# Recognition of a phage head morphogenesis protein by a nanobody

A phenylalanine, set in a loop near two helix-borne leucines, marked the site in this study. The target was a phage head morphogenesis domain-containing protein, and the binder was a nanobody. All structures and binding effects were computed, and none was measured.

Target sequence: MEITLESIAPNASLTKWYREQMQGMMDEMRSDLIQDVVKPMRSEIAMDGILDWMGHVIDGLVSRWQDRLDKLSTQVAQEVVGKAKTNYDKRLLGILRKRGFTVNFRPTKYMEDQAQIALGENVALIKSIGNEYLDKVRSAVWRSVKNGYDVESLIKQLKEIDGVTDRRAKNIAKDQTAKLNQAFENARAEELGITEAYWLHSHAGKTFRQSHVKANGTRFNIKEGLFLDGKWTNTGIEINCRCRKKLIIEIPESMA

Starting nanobody: QVQLQESGGGLVQPGGSLRLSCAASGSISALDAMGWYRQPPGKQREWVATIYSDGSTKYADSVKGRFAISRDNAKNTVYLQMNDLKPEDTAVYYCNAEYRILQSWGQGTQVTVSS

Numbering runs sequentially along each chain, without an antibody scheme. Initially, the nanobody's CDR3 loop placed Leu102 against that phenylalanine, target Phe101, and against target Leu96, Leu192 and Ile249. Binder Gln103 formed a backbone hydrogen bond with target Thr102, while CDR1 and binder Tyr99 met the target's C-terminal tail around Pro252 and Met255.

1. Following Ala30Gly + Leu31Tyr + Tyr99Leu + Ile101Leu, the nanobody was predicted to bind more weakly than the starting design. The first three positions had rested on target Pro252, and Ile101 on target Val103, Phe105, Glu191 and Leu192. The mutant could not be placed reliably, so the cause remained unclear, and the starting design was kept.

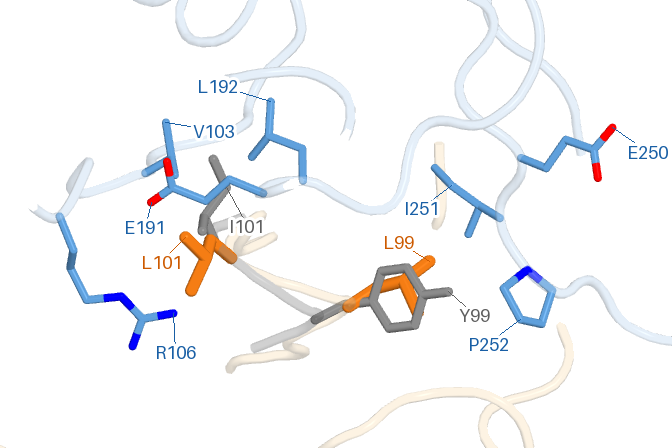
Ile101Leu and Tyr99Leu near target Val103, Glu191 and Pro252, with old side chains gray, new ones orange and target residues blue. Throughout, dashed lines are the polar contacts of just the one model drawn; the description keeps to bonds found in a majority of the models.

2. The effect of Ala30Val + Ile101Lys on predicted affinity was highly beneficial. Val30 still lay against target Pro252, while Lys101 exchanged the isoleucine's largely nonpolar contacts for a salt bridge with target Glu191. Binder Gln3 and Ala97 also reached target Met255. Charge pairing was a plausible source of the gain, although neither replacement was tested alone. This mutant became the best design so far.

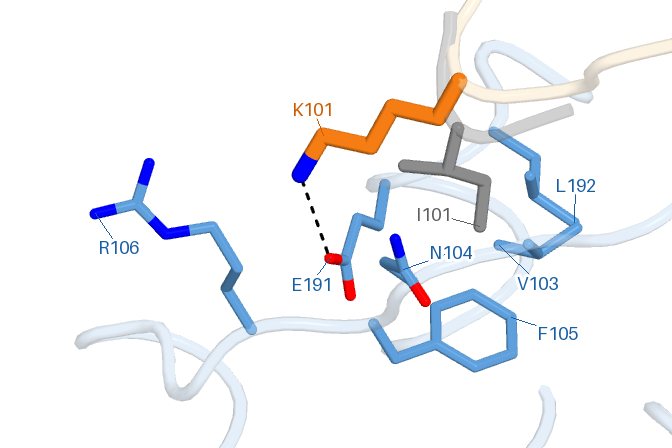
Ile101Lys with target Val103, Phe105, Glu191 and Leu192.

3. Gly26Val + Leu102Arg was judged probably a far worse binder than mutant 2. Gly26, in CDR1, had only grazed the target's tail, whereas Leu102 had nestled among target Leu96, Phe101 and Leu192. No dependable complex emerged, perhaps because that nonpolar patch could not compensate for burying a charge.

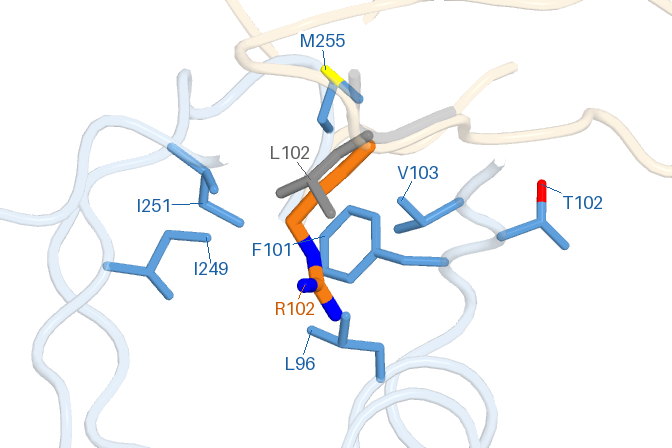
Leu102Arg laid onto the earlier pose, with target Leu96, Phe101 and Ile249.

4. When Ser27Ala + Tyr99Asn was tried, modelled binding dropped sharply. Ser27 had bonded to target Ser254 through backbone atoms that alanine also has. Tyr99 had covered target Pro252 and Met255, and aromatic rings pack well on both proline and methionine. Losing the ring therefore seemed the likelier cause, though the new contacts were uncertain.

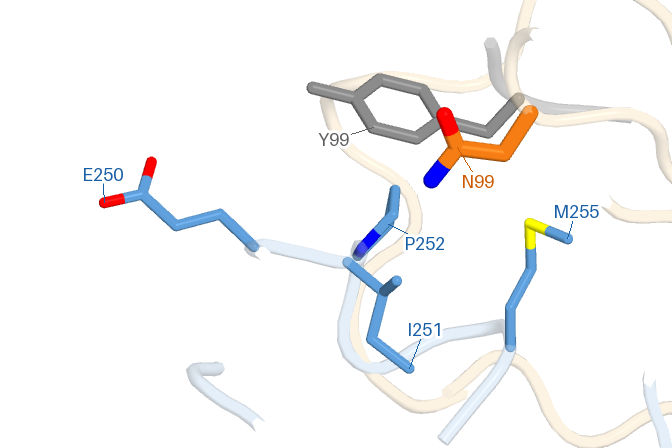
Tyr99Asn laid onto the earlier pose, with target Pro252 and Met255.

5. Following Val30Tyr + Tyr99Asn, the nanobody was predicted to bind far more weakly, with no clear placement. Both original side chains had touched target Pro252. A ring at binder position 30 apparently could not stand in for the one removed at 99, and may have added crowding.

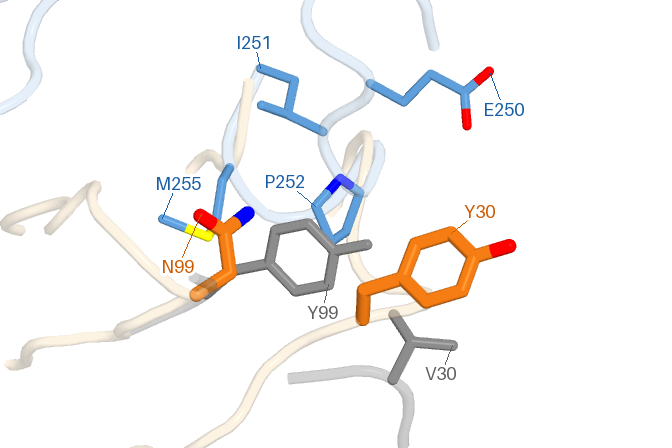
Tyr99Asn and Val30Tyr in the earlier pose, beside target Ile251, Pro252 and Met255.

6. The computed effect of Gly26Asn + Ala97Asp + Arg100Phe + Leu102Val on affinity was severely detrimental. The replacements put a charge where Ala97 had met target Met255, removed the arginine that hydrogen-bonded to the backbone of target Gly193, and shortened the side chain facing target Phe101. Without a trustworthy structure, any of these remained a possible cause.

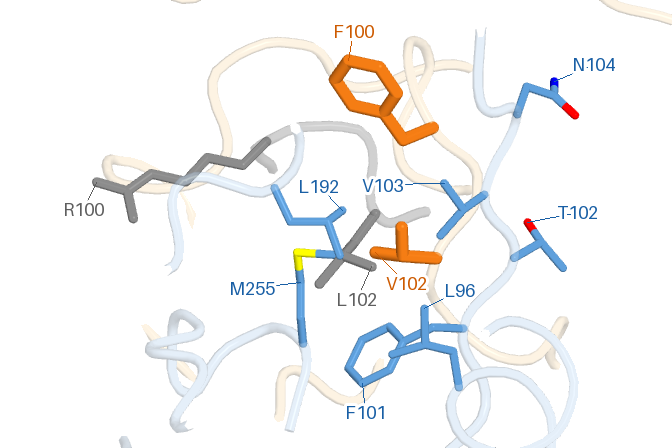
Leu102Val and Arg100Phe in the earlier pose, with target Leu96, Phe101 and Leu192.

7. Ser27Arg + Leu31Ile + Ala97Pro + Tyr99Met was expected to be a much poorer binder. Binder Leu31, Ala97 and Tyr99 had all leaned on target Met255, so that cluster was altered at three points. Proline may also have distorted the base of CDR3, but the modelled complex was too uncertain to show this.

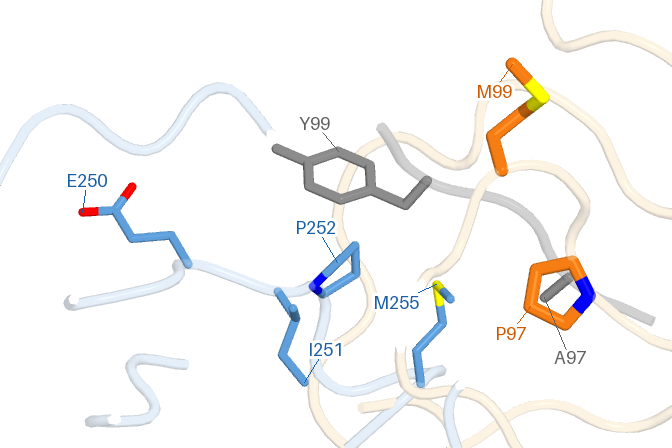
Tyr99Met and Ala97Pro in the earlier pose, with target Pro252 and Met255.

8. With Val30Gly + Tyr99Trp + Arg100Gly + Leu102Thr, predicted binding fell steeply, and no convincing arrangement was found. The glycines removed side chains that had engaged target Pro252 and Gly193, and may have loosened both loops. Tryptophan added bulk beside the target's tail, while threonine offered target Leu96 and Phe101 a smaller, more polar partner.

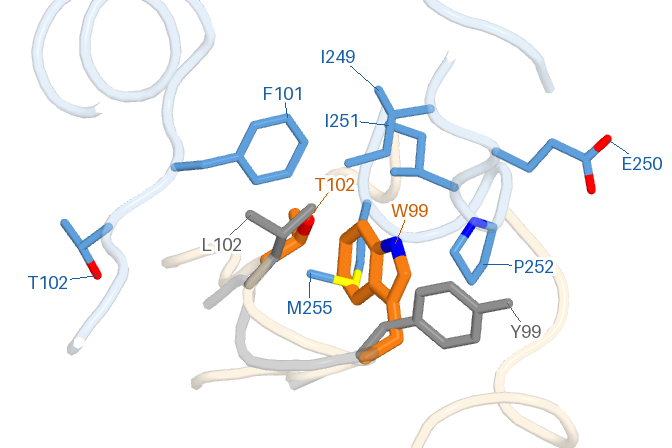
Leu102Thr and Tyr99Trp in the earlier pose, with target Phe101, Ile249 and Pro252.

9. Following Val30Ser + Leu31Tyr + Tyr99Trp + Lys101Ile, binding was computed to be far weaker. Restoring isoleucine removed the charge that had paired with target Glu191. However, three binder residues around target Pro252 changed as well, and the resulting geometry was doubtful, so the salt bridge's share could not be isolated.

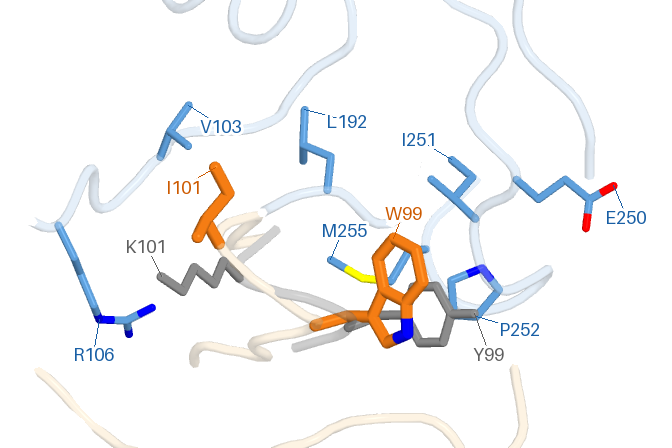
Lys101Ile and Tyr99Trp with target Val103, Leu192, Pro252 and Met255.

10. The effect of Ser27Asn + Leu102Tyr on predicted affinity was strongly unfavorable. Asparagine could in principle keep the backbone bond to target Ser254. Tyrosine, being larger than leucine and tipped with a hydroxyl, may have fitted poorly among target Leu96, Phe101 and Leu192, although no reliable structure confirmed this.

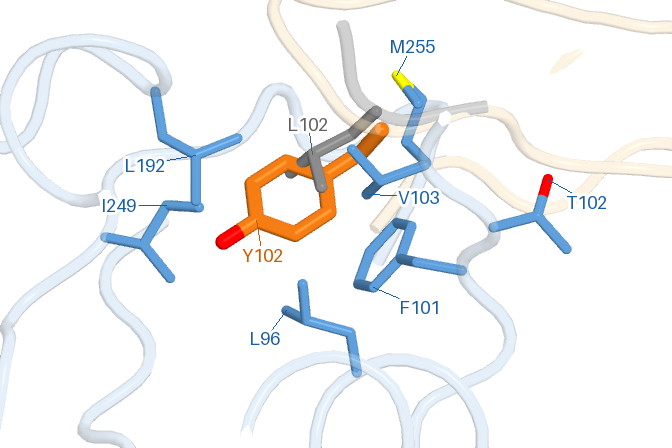
Leu102Tyr laid onto the earlier pose, with target Leu96, Phe101 and Leu192.

11. Leu31Ile + Arg100Asp gave what was predicted to be a far worse binder, of uncertain orientation. Isoleucine moved the branch point of a side chain that had contacted target Pro252 and Met255. Aspartate could not donate the arginine's hydrogen bond to target Gly193 and may have been repelled by nearby target glutamates. Mutant 2 remained the best design so far.

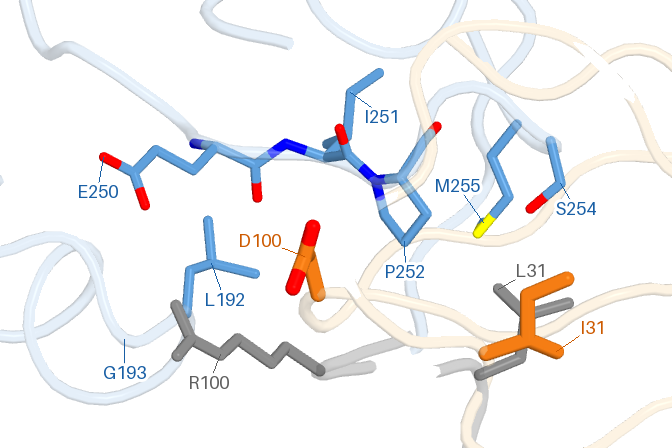
Leu31Ile and Arg100Asp in the earlier pose, with target Gly193, Glu250 and Pro252.

12. When Leu31Phe + Ser104Val was tried, modelled binding rose. Phe31 kept the contact with target Met255 but left Pro252, and Val104 lay on target Phe101 as the serine had. Better nonpolar packing at either position could explain the gain. Binder Val2 also took over from Gln3 against target Met255, and binder Ser27 settled against target Ser254. Both replacements were carried forward.

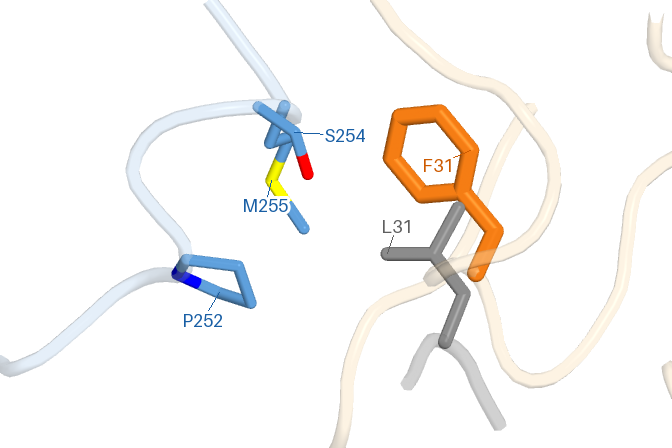
Leu31Phe with target Pro252, Ser254 and Met255.

13. Following Gly26Phe + Ser29Ile + Val30Ala + Gln103Asn, the nanobody was predicted to bind more strongly than mutant 12. Two nearly idle CDR1 positions found partners: Phe26 met target Met1, and Ile29 lay along target Glu253, Ser254 and Met255. Ala30 retained target Pro252, and Asn103 preserved the backbone bond to target Thr102. The nanobody shifted, its Ser27 leaving target Ser254 and its Val2 moving from target Met255 to Gly100 and Phe101, with a backbone bond to target Arg99. The new packing probably helped, and all four replacements were kept.

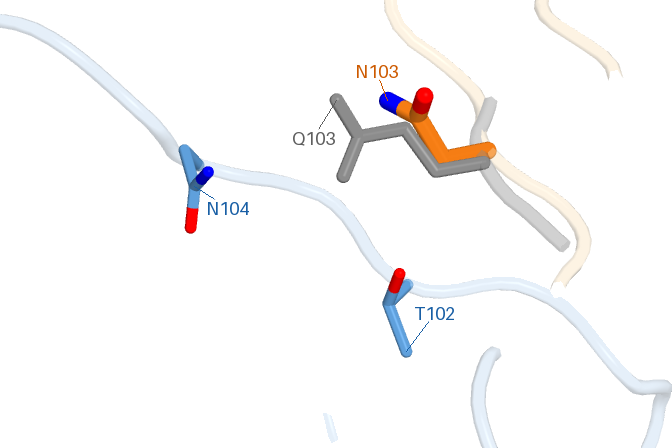
Gln103Asn with target Thr102 and Asn104.

14. The expected effect of Ile29Met + Tyr99Arg + Lys101Arg + Leu102Gly on affinity was highly detrimental relative to mutant 13. There, Tyr99 had covered target Ile251 and Pro252 and hydrogen-bonded to the Glu250 backbone, while Leu102 had occupied the nonpolar patch. Losing both plausibly outweighed the two more conservative replacements, but the mutant could not be positioned with confidence.

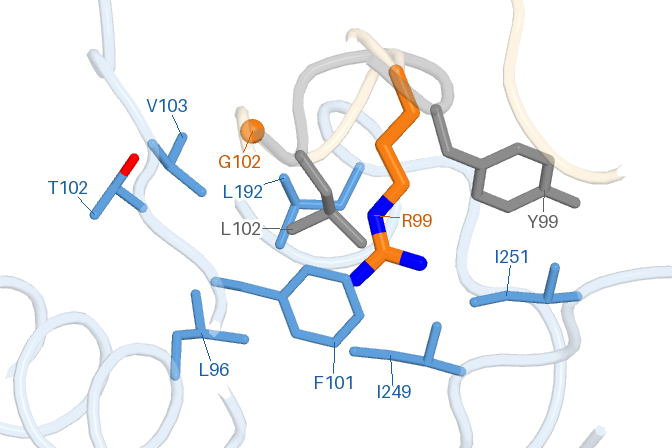
Leu102Gly and Tyr99Arg in the earlier pose, with target Leu96, Phe101 and Ile251.

15. Lys101Arg + Leu102Gly was judged probably a far worse binder than mutant 13. The nanobody adopted a different pose, in which Gly102 had no stable partner and Arg101 merely brushed target Met255, without the Glu191 salt bridge. Because arginine preserved the charge, loss of the leucine was the more likely cause.

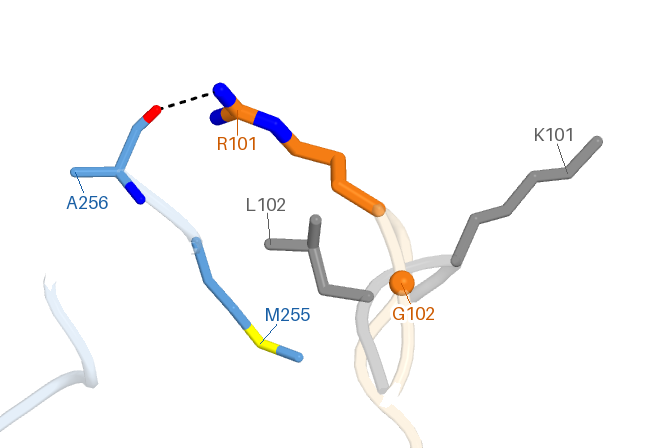
Leu102Gly and Lys101Arg near target Met255 and Ala256, with the old binder laid onto the new pose.

The best design overall was mutant 13, predicted to bind far better than the starting nanobody. It carried Gly26Phe + Ser29Ile + Leu31Phe + Ile101Lys + Gln103Asn + Ser104Val, position 30 having returned to alanine, and its interface was modelled with confidence.

Final nanobody: QVQLQESGGGLVQPGGSLRLSCAASFSIIAFDAMGWYRQPPGKQREWVATIYSDGSTKYADSVKGRFAISRDNAKNTVYLQMNDLKPEDTAVYYCNAEYRKLNVWGQGTQVTVSS

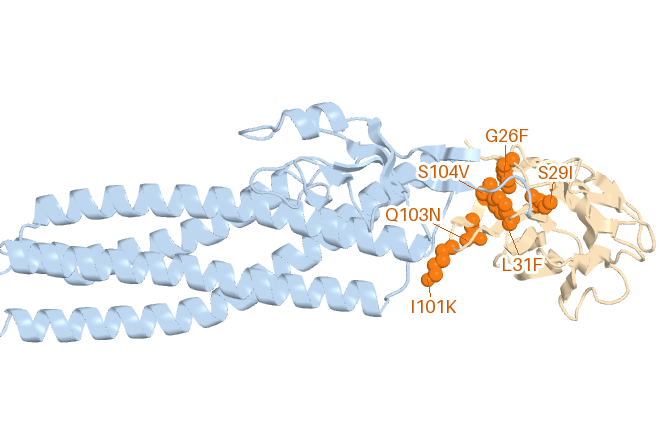
The final complex, with the target pale blue, the binder pale orange and side chains that differ from the start as orange spheres.

The predictions favored a CDR3 with leucine at 102 for the nonpolar patch around target Phe101, tyrosine at 99 for target Ile251 and Pro252, arginine at 100 for the target Gly193 backbone, and lysine at 101 for target Glu191. Binder position 103 worked through its backbone and accepted either glutamine or asparagine. Around this core, the favored design placed nonpolar side chains at binder positions 26, 29, 31 and 104, with alanine or valine serving at 30.

The predictions disfavored every mutant that replaced binder Tyr99, Arg100, Leu102 or Ser27. Charged, shorter or bulkier residues at 102, and either losing or enlarging the ring at 99, were the changes most consistently associated with weaker computed binding. Since replacements always came in groups, these preferences remained inferences from combinations.